# Mutating a nanobody against a CoA-binding protein

A valine on one strand of the target, a CoA-binding protein from a Crocinitomicaceae bacterium, offers its backbone as a hydrogen-bonding partner. Around it lie nonpolar side chains and several glutamates. Every structure and every effect on binding described here comes from computation, not experiment.

Target sequence: MNLAKKNTVLVLGASPNFNRYSYRAVTELNQQNYDVTAVGRRNGDINGIKIHQTIPTAQYDIITVYLNVQNQRLYEQKLIQLKPKRIILNPGAENPSFEKLAHKNGIEVIVACSLVMLSLRNFELKL

Starting nanobody: QVQLVESGGGLVQAGGSLRLSCAASGRLRDFIAMGWFRQAQGKEREFVATISSFSDSTYYTNSVKGRFTISRDDATNTVYLQMNSLKPEDTAIYYCAASITFSRLLYGSEKRYSYWGQGTQVTVSS

In silico complex, binder last:
């Protein structure tokens, strides 16, 4: 086991459906040796990573979001309270009002495809 | 890897037009943002324009609004800057820049862009 530090990553909007981008993101994050937590509406697991239905109490360095704006509203206050170093809003998750709110609270929010960042080995780009 | 190659610079009289091109190697949709910066002699590099691939939104520095238009052509992996009504103060080296991320609040910061071209000179004579 490699003891080298990796960032802790929360995938918000994870799905047990193999065809969903969030499933692929959890899989790839795990394969690249990140400390991955998956949170989603449906129970299940992704290659041995349990899908939680509520966000476990922990410190997350990066939160990557696969929820539309409407479903994000349920989490916006919690995401601010968690104070990650970065929140990534994937395609379809763009949320201008939340981006402004998070920035005001010192949290970097970017729009990006997490899978593209992972494929280029740039998931932690300028973190 | 990613390469950005600018072209279309040159010498033009005030009031004239130029069209800059930036050819990007790799998939253009992998870049969330592509834009242009410029650096006049003796000055810091400044933001000119950017286009976001998600909303097809465009953003401009105030001094070029209404005169410059940024656009993209996915078929040719090319981003353009159409510069009309050019002024001597537009004289600069123009750099193409690209990012796999976008920030709605920080789109004008060059630190948000990880990929850069070599630059193309634009000179506007009075």
């Amino acid at each position: 086991m490699n003891l080298a530090k990796k960032n802790t990553v929360l995938v918000l909007g994870a799905s047990p459906n193999f065809n969903r981008y969030s499933y692929r993101a959890v899989t790839e994050l795990n394969q690249q040796n990140y400390d991955v937590t998956a949170v989603g509406r449906r129970n299940g697991d992704i290659n041995g990573i349990k899908i939680h239905q509520t966000i476990p109490t922990a410190q997350y360095d990066i939160i990557t979001v696969y929820l539309n704006v409407q479903n994000q509203r349920l989490y916006e206050q919690k995401l601010i309270q968690l104070k990650p170093k970065r929140i990534i809003l994937n395609p379809g998750a763009e949320n201008p009002s939340f981006e402004k709110l998070a920035h005001k609270n010192g949290i970097e929010v970017i729009v990006a495809c997490s899978l593209v960042m992972l494929s280029l080995r740039n998931f932690e780009l300028k973190l | 890897q990613v390469q950005l190659v600018e072209s279309g610079g040159g010498l033009v009289q005030a009031g004239g037009s130029l069209r800059l091109s930036c050819a990007a190697s790799g998939r253009l949709r992998d870049f969330i943002a592509m834009g242009w910066f410029r650096q006049a002699q003796g000055k810091e590099r400044e933001f000119v324009a950017t286009i976001s691939s998600f909303s097809d939104s465009t953003y401009y520095t105030n001094s070029v609004k209404g005169r410059f238009t940024i656009s993209r052509d996915d078929a040719t992996n090319t981003v353009y800057l159409q510069m009309n009504s050019l002024k001597p103060e537009d004289t600069a080296i123009y750099y193409c820049a690209a990012s796999i991320t976008f920030s709605r609040l920080l789109y004008g910061s060059e630190k948000r862009y990880s990929y850069w071209g070599q630059g193309t000179q634009v000179t506007v004579s009075s």

Residues are numbered sequentially along each chain, not by an antibody scheme. The nanobody approaches mainly through CDR3, with support from CDR1 and CDR2. All mutations are in the nanobody, and each mutant is built from and compared with the best design so far, called the reference.

## Ser103→Trp

Ser103, in CDR3, only grazes the target's Val109. With tryptophan here, the nanobody is predicted to bind more loosely. The mutant has no reliable placement on the target, perhaps because the large indole does not fit beside the strand. The starting design remains the reference.

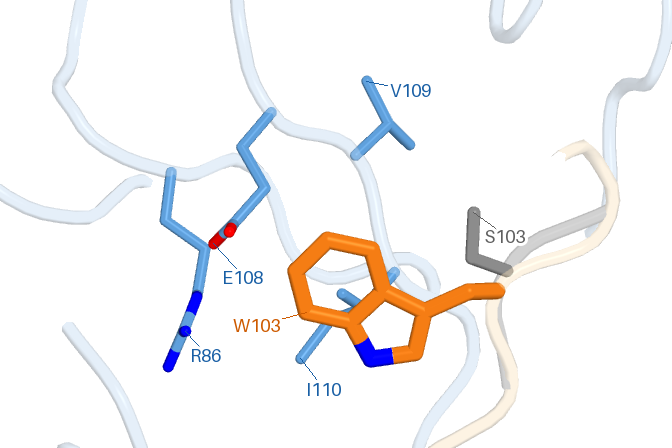
Ser103→Trp near the target's Val109 and Ile110, with the old side chain gray, the new one orange and target residues blue. In every panel, a dashed line is a polar contact in that particular model; only those that persist from model to model count as bonds in the text.

## Phe54→Leu + Arg104→Lys

Phe54, in CDR2, rests against the target's Pro91, Glu94 and Val111. Arg104, in CDR3, lies against the target's Pro96 and forms a salt bridge with Glu99. The double mutant is predicted to associate far less readily and is dropped. Its position is uncertain, and neither mutation can be singled out. Lysine keeps the charge, though it lacks arginine's flat, multiply hydrogen-bonding tip.

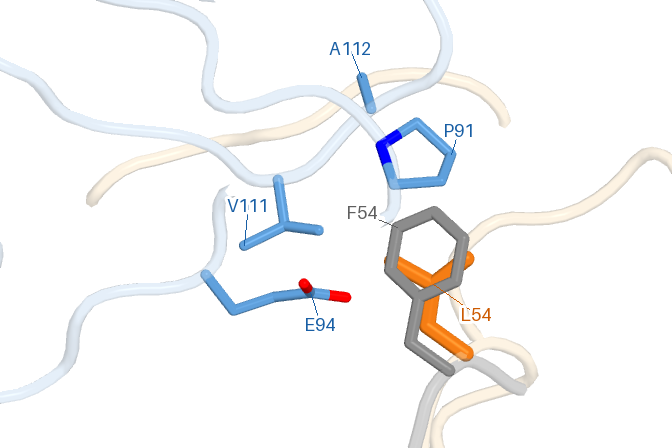
Phe54→Leu, overlaid on the reference pose, with the target's Pro91, Glu94 and Val111.

## Leu105→Val

Leu105, in CDR3, touches His103 on a target helix. Judged against the reference, the mutant's modelled hold is far looser, so leucine stays. No dependable pose emerges. Valine may be too short to reach across to the helix, although lost reach alone may not explain so large a drop.

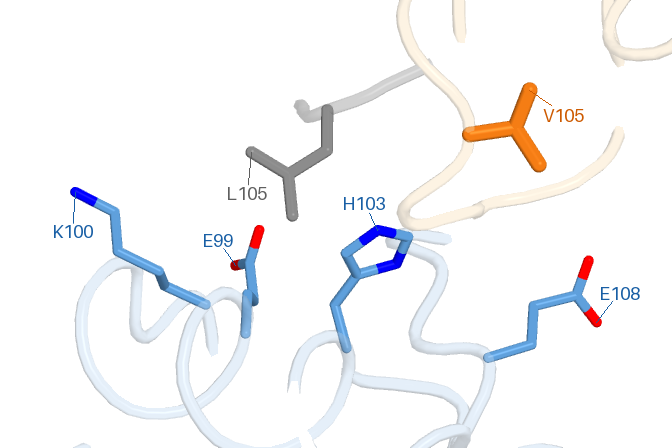
Leu105→Val, overlaid on the reference pose, beside the target's Glu99, Lys100 and His103.

## Ser103→Gly + Leu105→Lys

These mutations replace the serine near the target's Val109 and the leucine against its His103. The computed interaction is far weaker, and the pair is discarded. The mutant cannot be placed with confidence. Glycine could loosen the loop, and lysine could be repelled by the target's Lys100, but the effects cannot be separated.

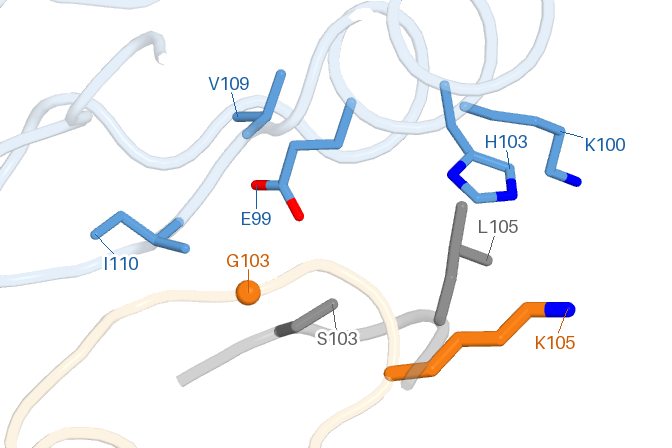
Ser103→Gly + Leu105→Lys, overlaid on the reference pose, with the target's Lys100, His103 and Val109.

## Phe102→Val + Arg104→Leu

Phe102, in CDR3, makes a backbone-to-backbone hydrogen bond with the target's Val111, while Arg104 pairs with its Glu99. Together the mutations are predicted to undermine binding severely, and the reference stands. The pose becomes uncertain. Leucine cannot form a salt bridge, which is one plausible cost, and losing the aromatic ring may be another.

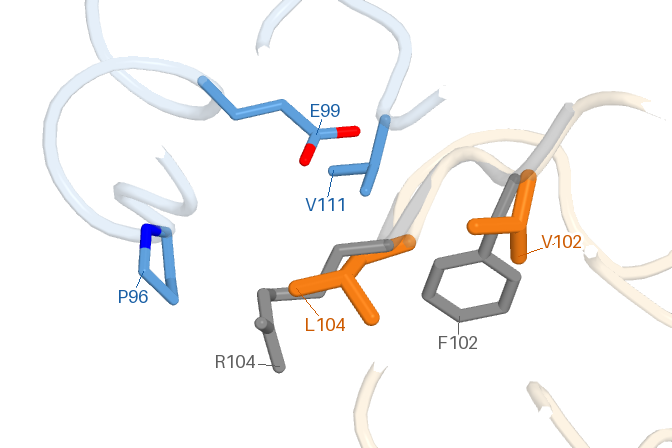
Phe102→Val + Arg104→Leu with the target's Pro96, Glu99 and Val111.

## Thr101→Arg

Thr101, in CDR3, nestles among the target's Ile110, Ala112 and Met117. The arginine mutant is expected to bind far more loosely and is set aside. It finds no convincing pose, probably because a long, charged side chain is ill suited to this nonpolar patch.

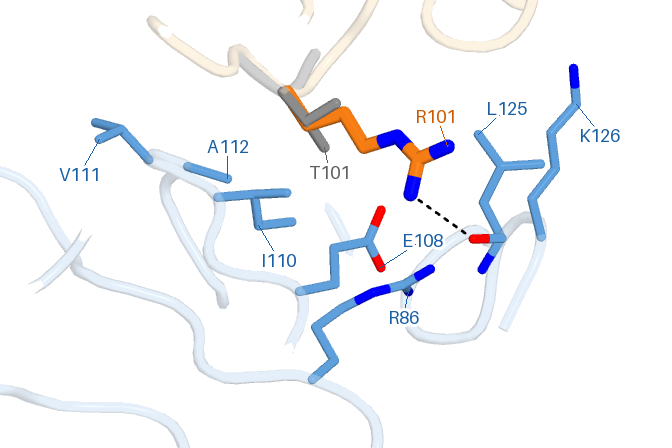
Thr101→Arg among the target's Ile110, Ala112 and Leu125.

## Arg104→Ala

This mutation trims away the side chain that meets the target's Pro96 and Glu99. Predicted association falls sharply, so arginine is retained. The mutant has no settled placement, but this time the change is isolated. Arginine's charge pairing, its nonpolar contact or both appear to anchor the loop to the helix.

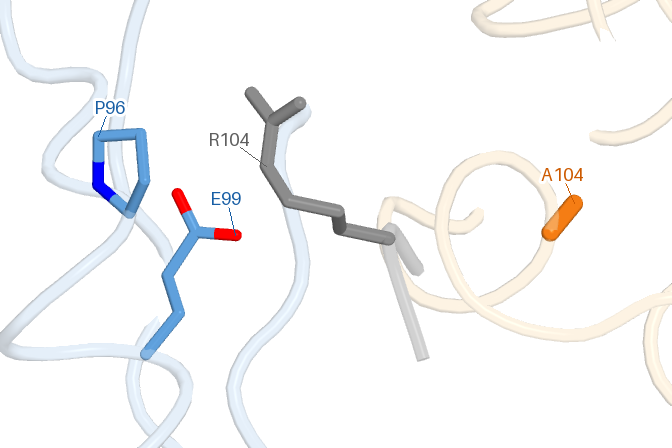
Arg104→Ala, overlaid on the reference pose, opposite the target's Pro96 and Glu99.

## Phe102→Ile

Phe102 bonds to the target's Val111 through its main chain. With isoleucine, the modelled grip is far looser, and the reference is unchanged. No trustworthy pose results, and the backbone bond does not explain why, since isoleucine has the same main-chain atoms. The ring may help shape CDR3, a role that neither isoleucine nor the earlier valine would necessarily fill.

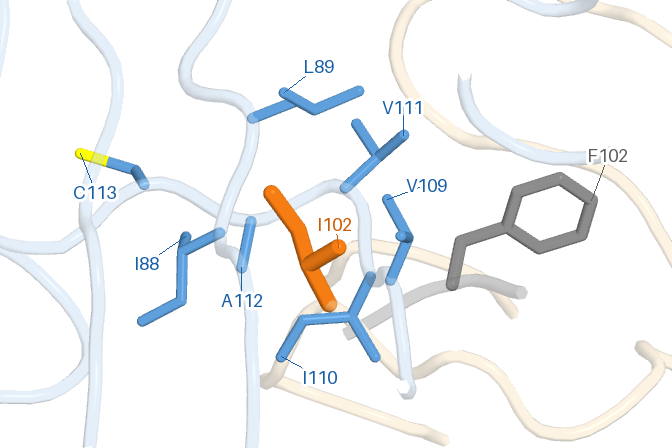
Phe102→Ile, overlaid on the reference pose, along the target's Ile110, Val111 and Ala112.

## Ile32→Met

Ile32, in CDR1, contacts the target's Ala112. In the methionine mutant, predicted binding is stronger, and this becomes the reference. Met32 keeps Ala112 and also reaches the target's Pro91 and Val111, while the nanobody's Phe54 gives up Pro91. A longer, flexible side chain seems to cover this nonpolar surface better.

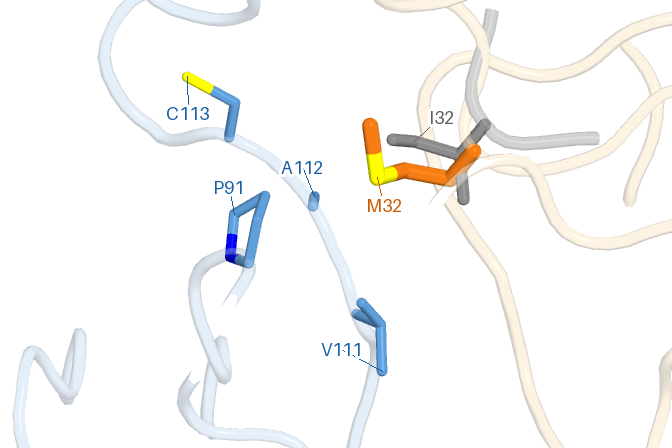
Ile32→Met with the target's Pro91, Val111 and Ala112.

## Leu105→Phe

Leu105 meets the target helix at His103 alone. Phenylalanine is predicted to reinforce the interaction and is carried forward with Met32. The ring spans the target's Glu99, Lys100 and His103. Charged residues have nonpolar stems, and a broad side chain lying across them probably buries more surface.

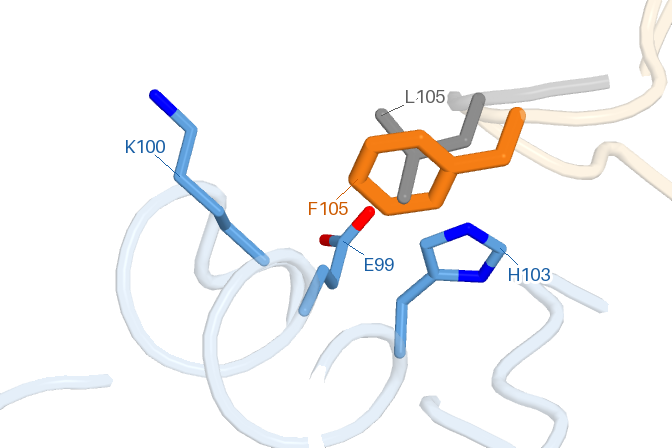
Leu105→Phe against the target's Glu99, Lys100 and His103.

## Thr101→Asp + Ser103→Thr

In the current reference, Thr101 touches the target's Ile110, Ala112 and Leu125, and Ser103 brushes Val109 and Ile110. This mutant is computed to bind far more loosely and is not kept. Its placement is unreliable. Burying aspartate's charge is a likely cost, echoing arginine at the same position, but the added methyl at 103 could also contribute.

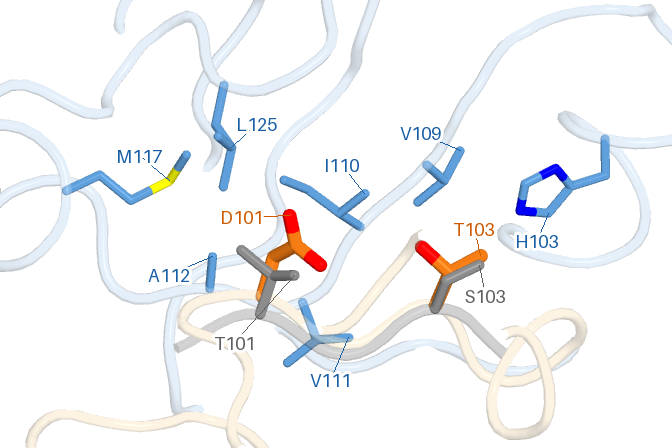
Thr101→Asp + Ser103→Thr near the target's Val109, Ile110, Ala112 and Leu125.

## Phe54→Thr + Thr101→Val

Phe54 now lies against the target's Glu94 and Val111, and Thr101 against its Ile110, Ala112 and Leu125. The mutant is predicted to associate more readily, and both mutations enter the reference.

Thr54 hydrogen-bonds to Glu94, Val101 keeps threonine's neighbors, and the nanobody's Arg104 adds close contact with the target's Glu99. In effect, a hydroxyl leaves a nonpolar patch and another appears beside a carboxylate. Both changes make chemical sense, though neither is tested alone.

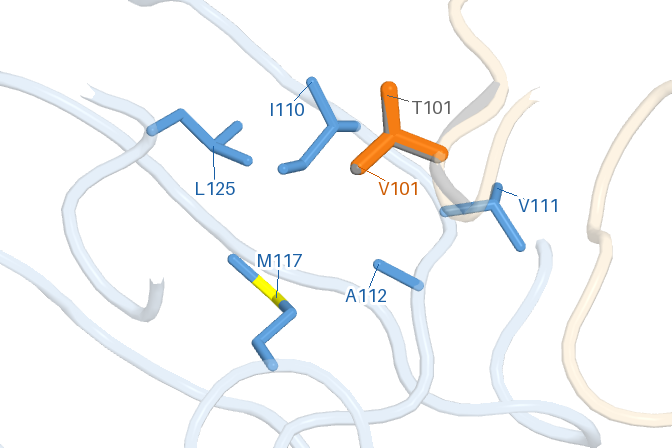
Thr101→Val with the target's Ile110, Ala112, Met117 and Leu125.

## Lys111→Ser

Lys111, in CDR3, has no persistent target contact in this reference. With serine, the modelled hold is about as firm as before, so the lysine stays. Serine finds no lasting partner either, which probably explains the indifference. The nanobody's Arg104 and Phe105 lose some close contact with the target's Glu99 at no evident cost.

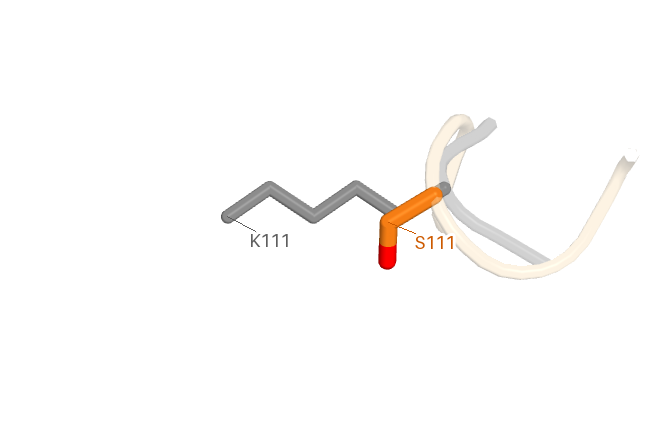
Lys111→Ser, with no target residue near enough to be drawn.

## Arg104→Gly + Phe105→Thr

Arg104 and Phe105 together cover the target's Pro96, Glu99, Lys100 and His103. In this mutant the computed bond with the target is far weaker, and the reference holds.

The backbones of Gly104 and Thr105 hydrogen-bond to Glu99, as does the nanobody's Ser103, and Thr105 touches Glu99 and His103. However, the salt bridge and the Pro96 and Lys100 contacts are gone. The new hydrogen bonds apparently cannot compensate, consistent with the result for alanine at 104.

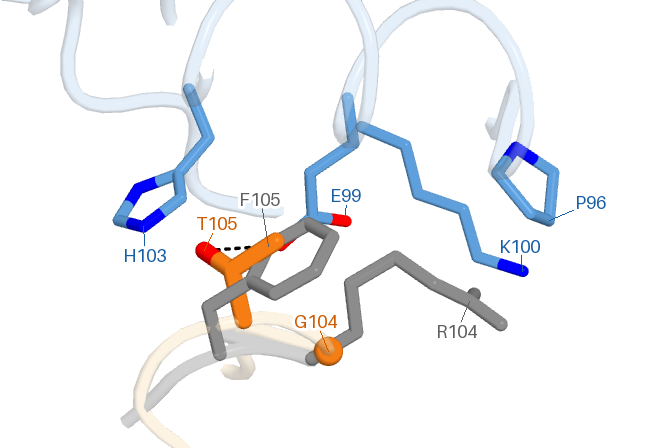
Arg104→Gly + Phe105→Thr beside the target's Pro96, Glu99, Lys100 and His103.

## Phe105→Leu

This mutation restores the starting residue in place of the ring that spans the target's Glu99, Lys100 and His103. It is predicted to weaken the interaction, so phenylalanine remains. Leucine again reaches only His103, supporting the idea that broader coverage of the helix helps.

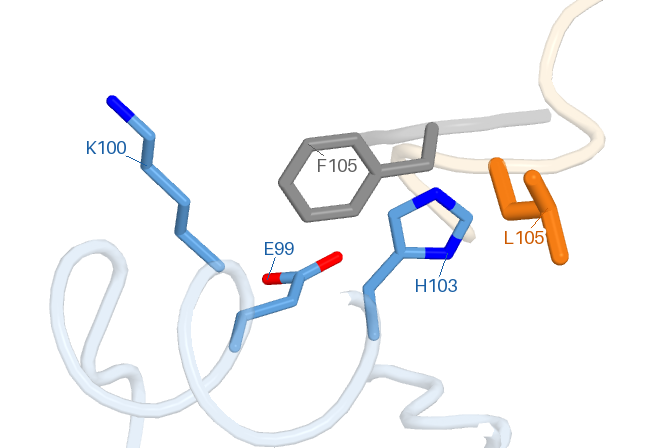
Phe105→Leu with the target's Glu99, Lys100 and His103.

## Arg112→Tyr

Arg112, in CDR3, forms a salt bridge with the target's Glu108 but also sits near its positively charged Arg86. The tyrosine mutant is expected to bind about as tightly as the reference and is not adopted.

Tyr112 hydrogen-bonds to Glu108 and leans on the target's Glu108, Ile110 and Leu125. Elsewhere the nanobody gains contacts with Met117 and the Val109 backbone, loses others with Pro91, Val111 and Val116, and brings its Lys111 near Arg86. Gains and losses seem to cancel.

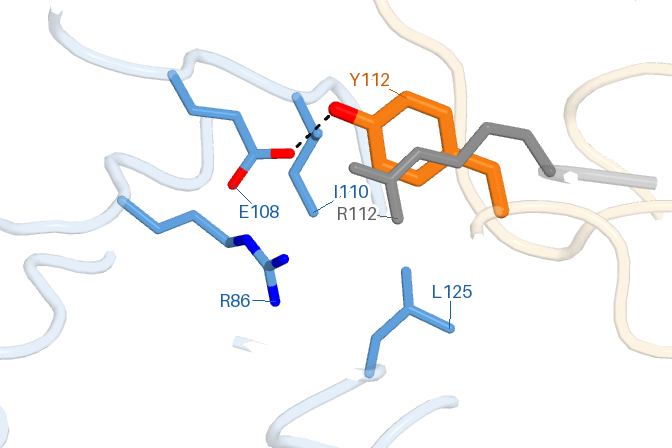
Arg112→Tyr with the target's Arg86, Glu108, Ile110 and Leu125.

## Phe105→Thr + Arg112→Thr

These mutations replace the ring on the target helix and the arginine paired with the target's Glu108. Predicted association is about unchanged, and the reference stays.

Thr105 touches only His103, while Thr112 and the nanobody's Leu106 pick up the target's Leu127. Those contacts, plus relief from Arg86, may offset the losses. A short residue at 105 is thus tolerable in some settings, and the earlier glycine-threonine mutant probably suffered largely from losing Arg104.

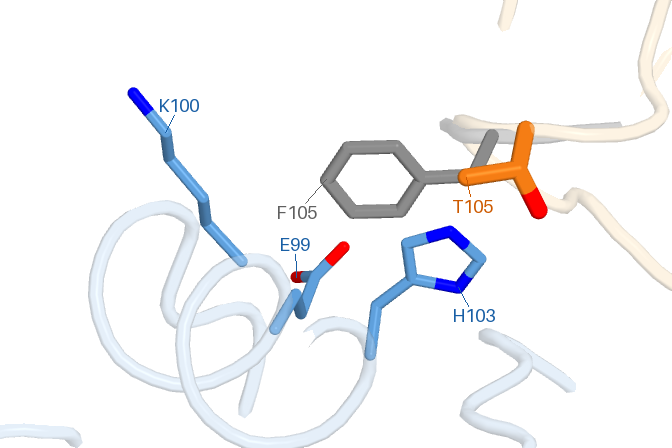
Phe105→Thr facing the target's Glu99, Lys100 and His103.

## Phe105→Met + Arg112→Tyr

Again the residues replaced are Phe105, against the target's Glu99, Lys100 and His103, and Arg112, near its Glu108 and Arg86. Judged against the reference, the modelled hold is firmer, and both mutations are kept.

Met105 preserves the helix contacts, and Tyr112 hydrogen-bonds to Glu108 while resting against it and Ile110. The nanobody's Lys111 now forms a salt bridge with Glu108 and touches the target's Lys126, though it lies near Arg86. Its Ile100 and Phe102 lose side contacts with Val116 and Val111, respectively.

Tyrosine alone made no clear difference, so methionine appears to matter, by itself or in combination. Its flexibility may let the loop settle differently.

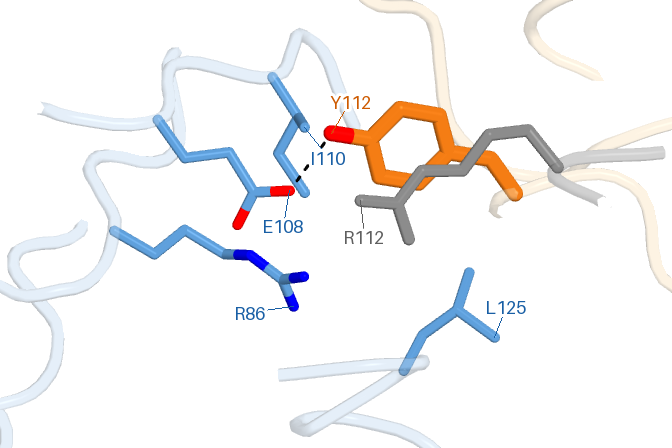
Arg112→Tyr, from the double mutant, with the target's Arg86, Glu108 and Ile110.

## What the predictions favor

The best design overall carries Ile32→Met + Phe54→Thr + Thr101→Val + Leu105→Met + Arg112→Tyr. It is predicted to bind far better than the starting nanobody, with a confidently modelled interface.

Final nanobody: QVQLVESGGGLVQAGGSLRLSCAASGRLRDFMAMGWFRQAQGKEREFVATISSTSDSTYYTNSVKGRFTISRDDATNTVYLQMNSLKPEDTAIYYCAASIVFSRMLYGSEKYYSYWGQGTQVTVSS

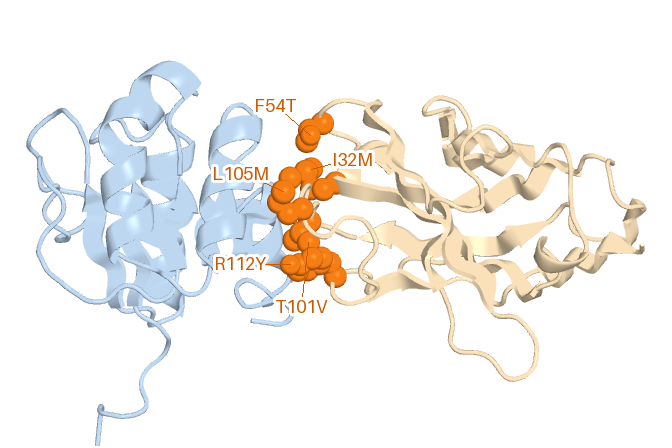
The final complex, with the target pale blue, the nanobody pale orange and side chains that differ from the start as orange spheres.

Along the target's strand, the predictions favor backbone hydrogen bonding from nanobody Phe102 to Val111 and a small residue at 103, where serine bonds to the Val109 backbone. The nonpolar surface formed by the target's Ile110, Val111, Ala112, Met117, Leu120 and Leu125 suits the nanobody's Met32, Ile100 and Val101.

On the helix, they favor arginine at nanobody position 104 to engage the target's Pro96 and Glu99, and methionine or phenylalanine at 105 to span Glu99, Lys100 and His103. At the edges, the target's Glu94 is met by the hydroxyl of Thr54, and its Glu108 by Tyr112 and Lys111, although these gains come only from paired mutations.

The predictions argue against charge at nanobody position 101, tryptophan-sized bulk at 103, and replacing Phe102 or Arg104. Shortening the side chain at 105 is also disfavored unless contacts elsewhere make up for it.